# Swapping side chains on a minibinder against DnaA

The starting design is an 89-residue helical minibinder that sits against a helical stretch of the chromosomal replication initiator protein DnaA from Clostridia.

Target sequence: MSDQEIAEKMVEIVDEFQRQTGMPDEVADNVVRHCFRKMELIDAPAEYILLLLPDELKNACFRSWINKRTMELVKKKEAVANVQLV

Starting design: MLSKKEREREKMEKEIDKAGTKLAETLADAIESAAEDDDDELSEEKREELTDAGDEFEDDIRDAVPDDGEADEYVRAGKSYVDDFLSRL

In silico complex, binder last:
């Protein structure tokens, strides 16, 4: 598989995932860079990105969802405390 | 009108959402506690509580998600998030 074919499949995976989840471009770009760093550490062949990327995108999406939910709950706790002080 | 399969999937997703929200509540409480402390650090007791919340999240996910492979994905994401959270504090 050529480097160009790998790159085209990567773009397809990311685009489809972003369409399904609404993941921001910045987050998706960070996931892709993370995947390449992991592959470099284990000296993986370039095609390995196509196996790793779907799993890392799912992981990042769920962690982002937890973080967003956590921050929303922090904001709710602050709002309730402020109303009680008035 | 939802099919039987769609209702079962929706129920599973609601249970996943509930488990994730419960974990998020514990994390939000930890953030609030750290902000109230003088040194912005978590006690060893609070750190154990967060680790326990990650374990409870795993139990909740494995109860809600019958496919072990899918459950492993959610569990890895949730527990790794807790571990990263603890490493920052």
């Amino acid at each position: 598989m050529s480097d160009q074919e790998i790159a085209e499949k990567m773009v397809e995976i990311v685009d489809e995932f972003q369409r399904q989840t609404g993941m921001p471009d910045e987050v998706a770009d960070n996931v892709v860079r993370h995947c390449f760093r992991k592959m470099e550490l284990i000296d993986a062949p370039a095609e390995y990105i196509l196996l790793l990327l779907p799993d890392e995108l799912k992981n990042a999406c769920f962690r982002s969802w937890i973080n967003k939910r956590t921050m929303e709950l922090v904001k709710k706790k602050e709002a309730v405390a402020n109303v009680q002080l008035v | 009108m939802l099919s039987k399969k769609e209702r079962e999937r929706e129920k599973m997703e609601k249970e996943i959402d509930k488990a994730g929200t419960k974990l998020a509540e514990t994390l939000a409480d930890a953030i609030e506690s750290a902000a109230e402390d003088d040194d912005d650090e978590l006690s060893e007791e609070k750190r154990e509580e967060l680790t326990d919340a990650g374990d409870e999240f795993e139990d909740d996910i494995r109860d809600a998600v019958p496919d072990d492979g899918e459950a492993d994905e959610y569990v890895r994401a949730g527990k790794s998030y807790v571990d990263d959270f603890l490493s920052r504090l």

Binder helix 1 runs along the target from Phe62 to Lys77, while helix 3 meets residues from Asp55 to Asn67. Helix 2 contributes Phe57, which joins the binder's Ile16, Tyr74 and Ala77 around the target's Phe62. All structures and binding outcomes here come from computer prediction, with nothing measured in a laboratory.

Each trial is compared with the reference, the best design so far. Swaps always name binder residues, and the partners they touch belong to the target.

## Trial 1: Glu25Gln + Arg76Glu

Glu25 in helix 1 rests on the target's Leu73, while Arg76 in helix 3 pairs with Glu56 and touches Asn59. What happens when one charge is removed and the other reversed?

Result: The variant is a poorer predicted binder, with no reliable placement on the target. Glu76 probably repels the target's Glu56, though Gln25 may also contribute.

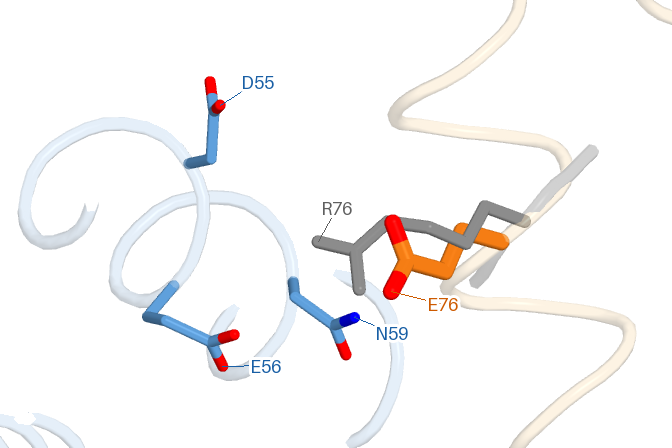
Arg76Glu near the target's Asp55, Glu56 and Asn59, with the old side chain gray, the new one orange and target residues blue. Each close-up shows one of several predicted models, with close polar atoms joined by dashes; the text goes by what most predictions agree on, which may be fewer bonds.

## Trial 2: Leu23Tyr + Ser80Asp

Leu23 in helix 1 grazes the target's Ile66, and Ser80 in helix 3 hydrogen-bonds to Arg63. How do a ring and an acid fare?

Result: This is a poorer predicted binder, and its position is uncertain. Aspartate could in principle pair with the arginine, but either new side chain may fit badly.

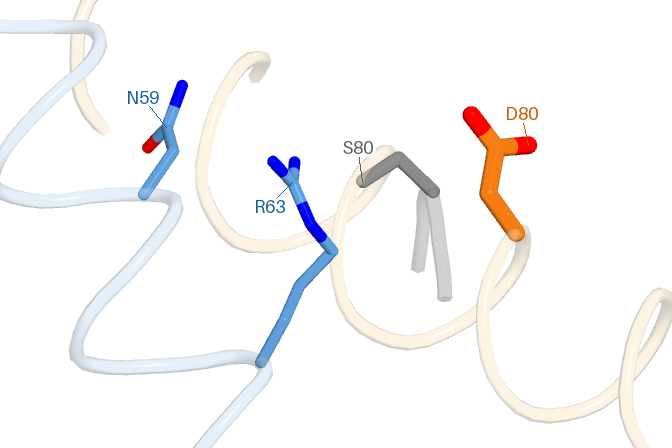
Ser80Asp beside the target's Asn59 and Arg63.

## Trial 3: Thr21Ile

Thr21 in helix 1 hydrogen-bonds to the target's Arg69. What does isoleucine, similarly branched but nonpolar, do here?

Result: The swap gives a poorer predicted binder without a dependable pose. Isoleucine has no hydroxyl, so the arginine likely prefers a polar neighbor.

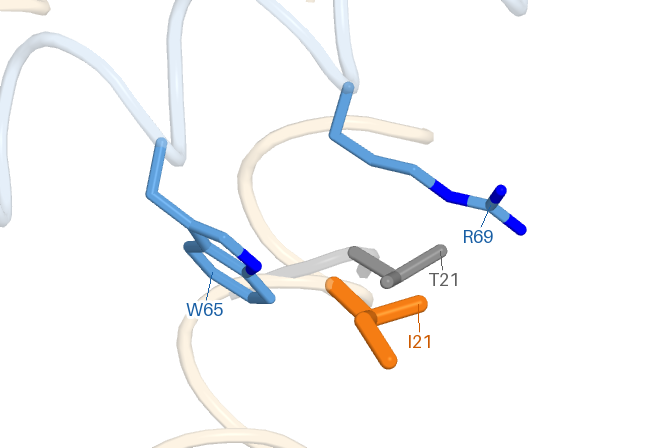
Thr21Ile with the target's Trp65 and Arg69.

## Trial 4: Ala28Asp + Ile31Met + Ser80Ala + Asp84Asn

In helix 1, Ala28 touches the target's Leu73 and Ile31 touches Val74. In helix 3, Ser80 and Asp84 both bond to Arg63. What if both patches change together?

Result: A poorer predicted binder emerges, with no settled placement. Putting a charge beside the target's Leu73 and removing a hydrogen bond and salt bridge to Arg63 are plausible costs that cannot be separated.

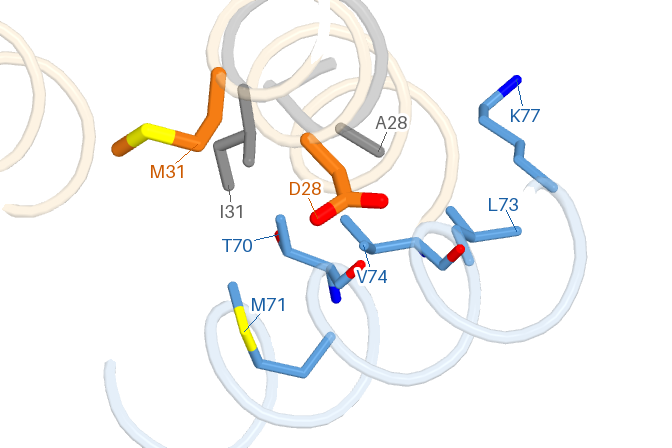
Ala28Asp and Ile31Met, laid onto the earlier design's pose, near the target's Thr70, Met71, Leu73, Val74 and Lys77.

## Trial 5: Arg76Asp

Arg76 forms a salt bridge with the target's Glu56. What does reversing this charge alone do?

Result: It makes a poorer predicted binder that cannot be placed with confidence. As in trial 1, an acid probably suits the acidic Asp55 and Glu56 of the target badly.

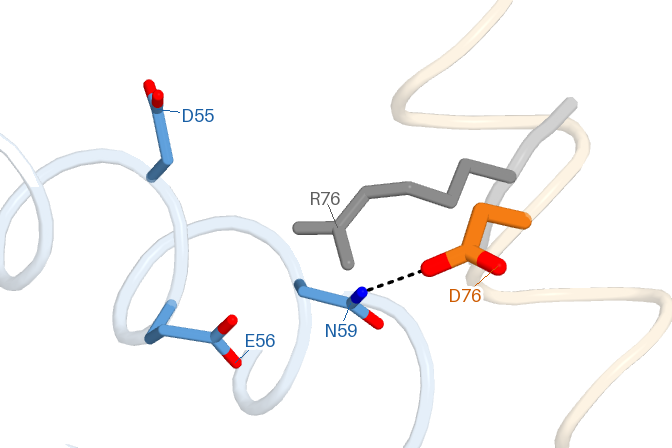
Arg76Asp by the target's Asp55, Glu56 and Asn59.

## Trial 6: Leu27Val

Leu27 in helix 1 only brushes the target's Ile66 and Thr70. What comes of shortening it?

Result: The variant is a better predicted binder and becomes the reference. Val27 packs against the target's Thr70, and the binder's Tyr81 gains a hydrogen bond to that residue. The shorter side chain may let the surfaces settle together.

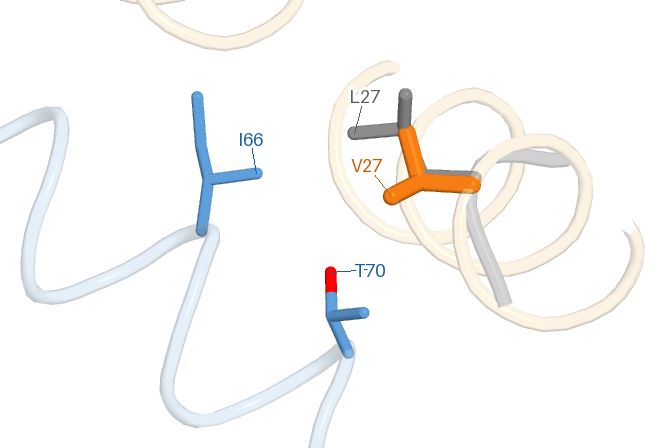
Leu27Val facing the target's Ile66 and Thr70.

## Trial 7: Met1Ser + Asp17Glu + Thr21Glu + Glu73Ala

Met1, at the chain's tip, has no lasting contact. Asp17 and Thr21 in helix 1 bond to the target's Arg69, while Glu73 in helix 3 pairs with Lys58. How does this rearrangement of charges fare?

Result: It yields a better predicted binder, and all four swaps carry forward. Glu21 takes over the salt bridge to Arg69, and Glu17 leans on Trp65. Ala73 touches Asp55 and bonds through its backbone to Asn59, while the binder's Glu70 now pairs with Lys58. Removing an acid near the target's Asp55 may help, but no swap is isolated.

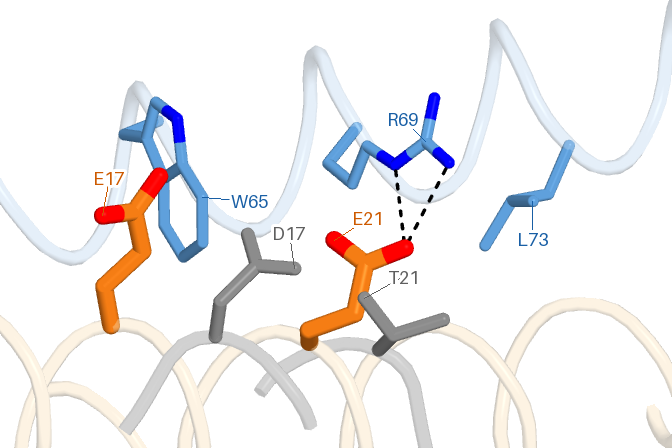
Thr21Glu and Asp17Glu with the target's Trp65, Arg69 and Leu73.

## Trial 8: Ala24Trp

Ala24 in helix 1 lies against the target's Arg69 and Thr70. What happens with the largest side chain there?

Result: This is a far poorer predicted binder, lacking a reliable pose. The helices probably approach too closely to admit tryptophan.

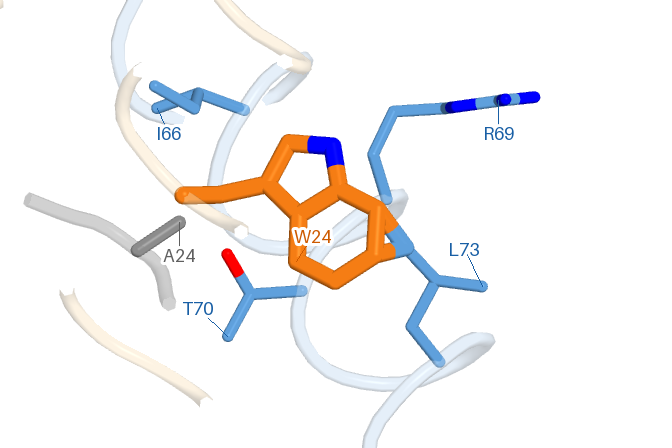
Ala24Trp amid the target's Ile66, Arg69, Thr70 and Leu73.

## Trial 9: Ile16Val

Ile16 in helix 1 touches the target's Phe62. Does one carbon matter?

Result: Predicted binding is about the same, and the reference stays. Val16 still reaches the ring, so the extra carbon seems dispensable.

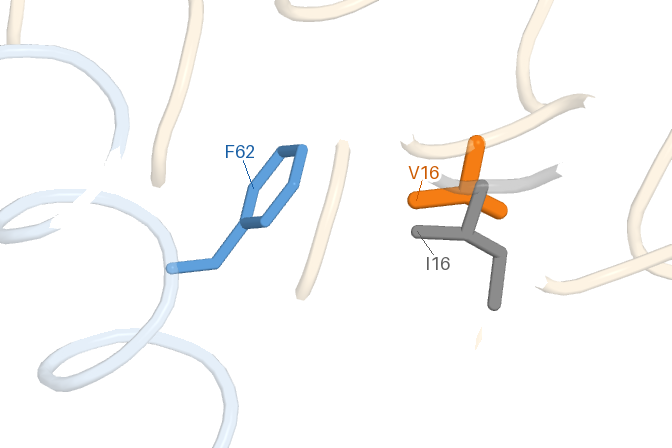
Ile16Val next to the target's Phe62.

## Trial 10: Glu21Tyr + Ala28Thr + Glu32His + Tyr81Leu

Along helix 1, Glu21 pairs with the target's Arg69, Ala28 touches Leu73 and Lys77, and Glu32 touches Lys77. Tyr81 in helix 3 covers Arg63 and Ile66 and hydrogen-bonds to Asn67. What follows from replacing all four?

Result: The design becomes a far poorer predicted binder with no trustworthy placement. Tyr21 cannot form the salt bridge, Leu81 cannot form the hydrogen bond, and Thr28 adds bulk, so the costs may accumulate.

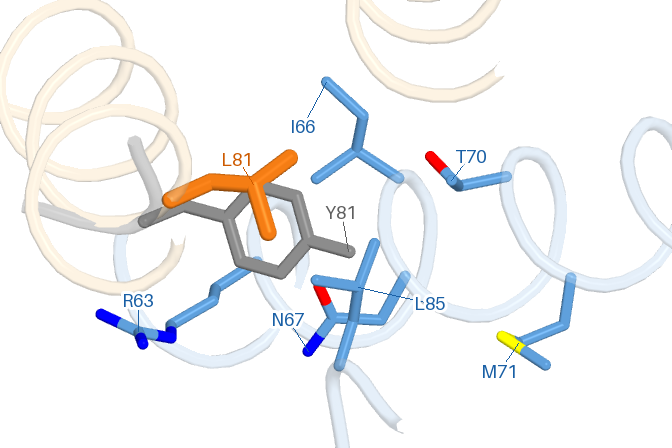
Tyr81Leu with the target's Arg63, Ile66, Asn67, Thr70, Met71 and Leu85.

## Trial 11: Ile16Phe + Glu17Asp + Glu21Ser + Ala28Ser

These helix 1 residues meet the target's Phe62, Trp65, Arg69, and Leu73 with Lys77, respectively. How do one larger and three small polar side chains fare?

Result: They make a poorer predicted binder. Phe16 still touches Phe62, Asp17 and Ser21 bond to Arg69, and Ser28 hydrogen-bonds to Lys77. The binder's Glu70 loses Lys58 and its Ala73 loses Asp55, so a shift at helix 3 may outweigh the new bonds.

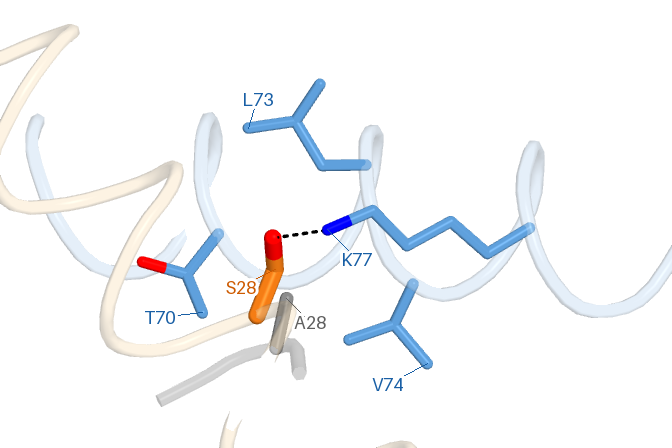
Ala28Ser near the target's Thr70, Leu73, Val74 and Lys77.

## Trial 12: Val27Arg + Tyr81Glu

Val27 touches the target's Thr70, and Tyr81 spans Arg63, Ile66 and Asn67. What if both become charged?

Result: The variant is a comparable predicted binder and is not kept. Arg27 lies along Ile66 and hydrogen-bonds to Asn67 and Thr70, while Glu81 pairs with Arg63 and bonds to Asn67. These gains may offset losing the ring and the hydrogen bond from the binder's Ser80 to Arg63.

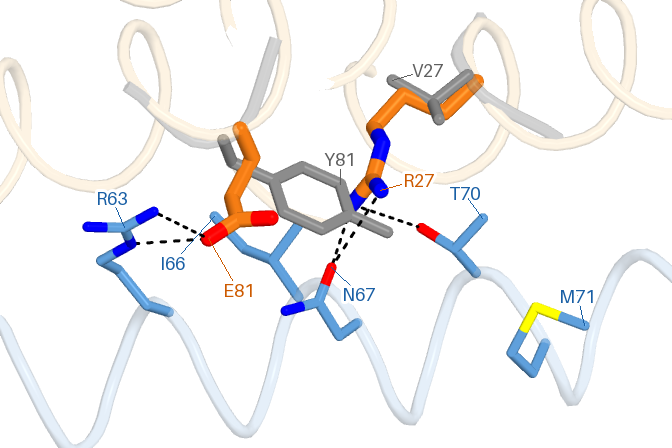
Tyr81Glu and Val27Arg with the target's Arg63, Ile66, Asn67, Thr70 and Met71.

## Trial 13: Glu21Thr + Glu32Ile

Glu21 pairs with the target's Arg69, while Glu32 touches Lys77 but sits near the like-charged Glu78. What does removing both acids do?

Result: Predicted binding hardly moves, so the reference stands. Thr21 only skims Trp65, Arg69 and Leu73, while Ile32 packs against Val74 and Lys77. Either the salt bridge matters little or the new packing compensates.

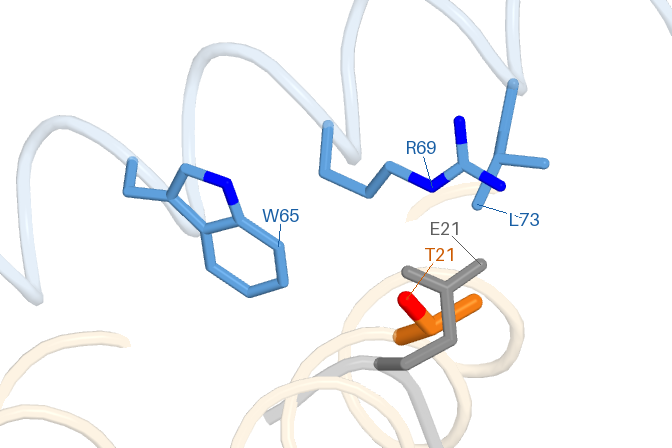
Glu21Thr beside the target's Trp65, Arg69 and Leu73.

## Trial 14: Glu32Val + Tyr81Glu

Glu32 rests on the target's Lys77, and Tyr81 on Arg63, Ile66 and Asn67. What happens when one position loses an acid and the other gains one?

Result: This is an equivalent predicted binder, and neither swap is kept. Val32 adds contact with Val74. Glu81 pairs with Arg63 but has no bond to Asn67, and the binder's Ser80 touches Arg63 without its hydrogen bond. Gains and losses appear to balance.

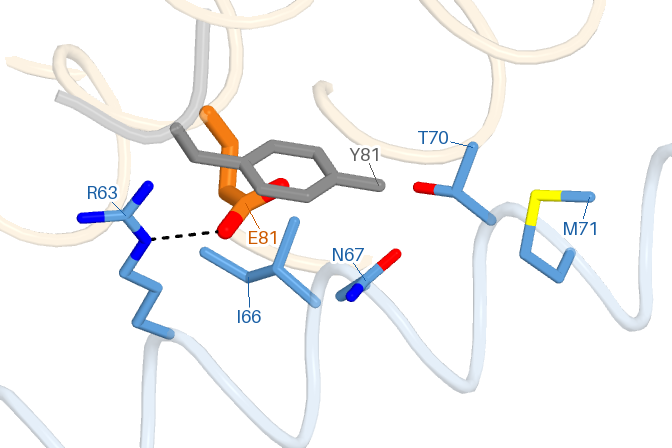
Tyr81Glu among the target's Arg63, Ile66, Asn67, Thr70 and Met71.

## Trial 15: Lys14Ala + Phe57Leu

Lys14 in helix 1 has no stable target contact, while Phe57 in helix 2 meets the target's Phe62. What comes of making both smaller?

Result: A far better predicted binder emerges and becomes the reference. Leu57 still touches Phe62, and Ala14 stays off the target. The binder's Leu23 now packs against Ile66, its Glu25 against Leu73, and its Ser80 backbone bonds to Arg63, although salt bridges to Lys58 and Lys77 are lost. Leucine may allow closer seating and alanine may steady the helix, but neither is tested alone.

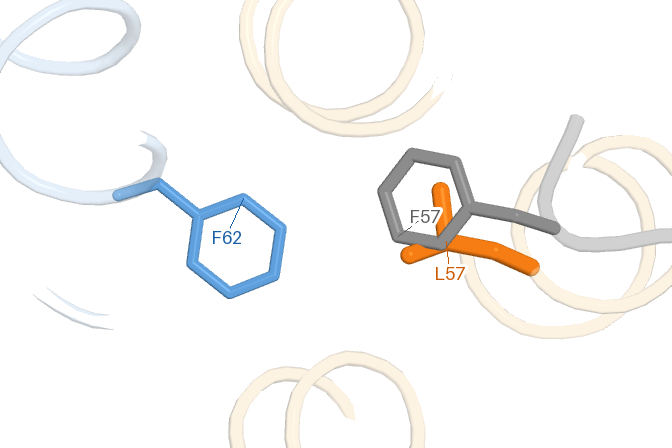
Phe57Leu against the target's Phe62.

## Trial 16: Ala35Arg

Ala35 in helix 1 makes no consistent contact with the target. What does a long, positive side chain do?

Result: Predicted binding is essentially unchanged, and the swap is dropped. Arg35 pairs with the target's Glu78, but the binder's Glu32 also comes near that acid. Repulsion may cancel the gain, or an exposed salt bridge may be worth little.

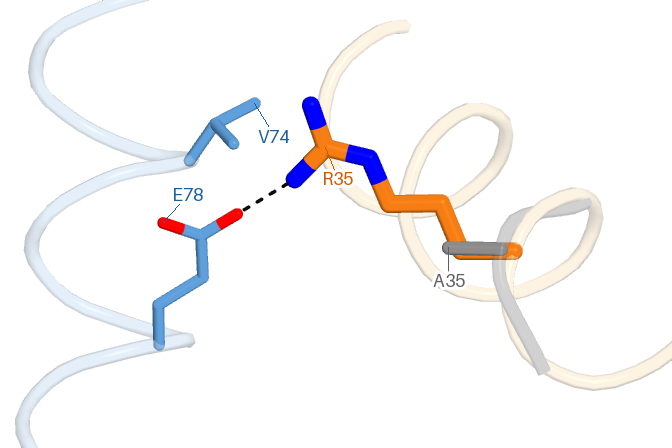
Ala35Arg near the target's Val74 and Glu78.

## Trial 17: Glu21Arg + Ala24Arg + Val27Pro + Arg76Asn

Glu21 and Ala24 meet the target's Arg69, Ala24 and Val27 touch Thr70, and Arg76 pairs with Glu56. How does the interface take these four swaps?

Result: The variant is a far poorer predicted binder whose placement is unresolved. Likely costs include two arginines facing the target's Arg69, a proline disrupting helix 1, and the lost pairing with Glu56.

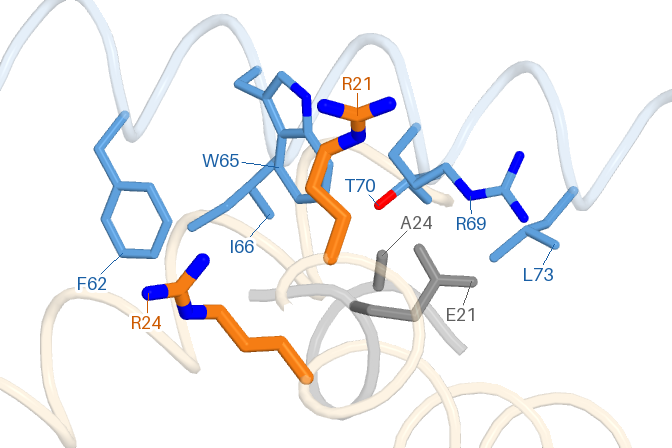
Ala24Arg and Glu21Arg, laid onto the earlier design's pose, with the target's Phe62, Trp65, Ile66, Arg69, Thr70 and Leu73.

## Trial 18: Glu17Phe + Glu32Asp + Gly69Arg + Tyr74Thr

Glu17 touches the target's Trp65, and Glu32 its Lys77. In helix 3, Gly69 grazes Asp55 and Tyr74 lies against Lys58 and Phe62. What does changing all four do?

Result: It produces a far poorer predicted binder. Phe17 and Asp32 keep their partners, and the binder's new Arg69 pairs with Asp55. Thr74 touches only Phe62, and the binder's Ser80 loses its backbone bond to Arg63. Losing the tyrosine ring may matter, but the contacts do not fully explain so large a drop.

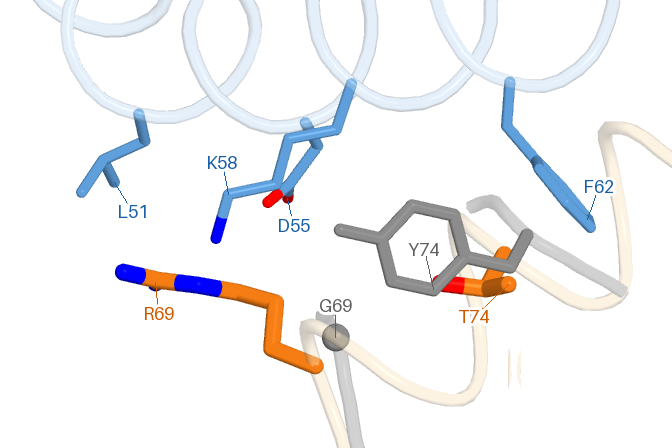
Tyr74Thr and Gly69Arg with the target's Leu51, Asp55, Lys58 and Phe62.

## What this target wants from a binder

The best design comes from trial 15 and carries Met1Ser + Lys14Ala + Asp17Glu + Thr21Glu + Leu27Val + Phe57Leu + Glu73Ala. It is a far better predicted binder than the start, with a confidently modelled interface.

Final design: SLSKKEREREKMEAEIEKAGEKLAETVADAIESAAEDDDDELSEEKREELTDAGDELEDDIRDAVPDDGEADAYVRAGKSYVDDFLSRL

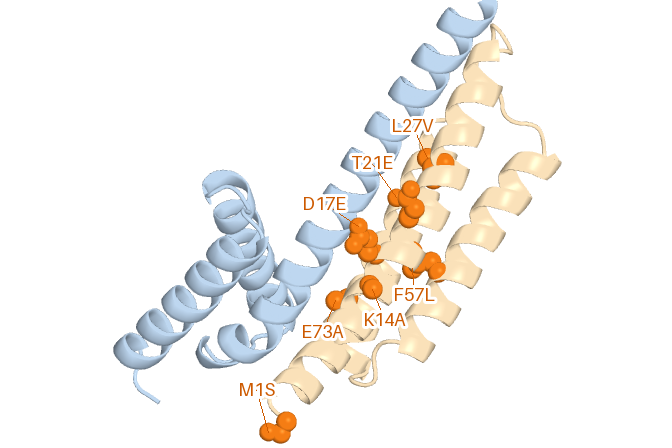
The final complex, with the target pale blue, the binder pale orange and side chains that differ from the start as orange spheres.

The predictions favor close, mostly nonpolar packing. The binder's Ile16 (or valine), Leu57, Tyr74 and Ala77 surround the target's Phe62. Along helix 1, Leu23, Ala24, Val27, Ala28 and Ile31 follow the target's Ile66, Thr70, Leu73 and Val74. Position 24 appears to need a small side chain, and alanine is the safest choice at 28, though its replacements were only tested in combination.

Around that packing, the predictions favor matched polar partners: binder Arg76 for the target's Glu56, Ser80 and Asp84 for Arg63, Glu21 or threonine near Arg69, and Tyr81 for Asn67. In paired swaps, position 81 tolerates glutamate, 27 arginine, and 32 isoleucine or valine.

They disfavor acids at binder position 76, bulk at 24 and isoleucine at 21, and they give no reason to count on an added salt bridge at the edge of the interface.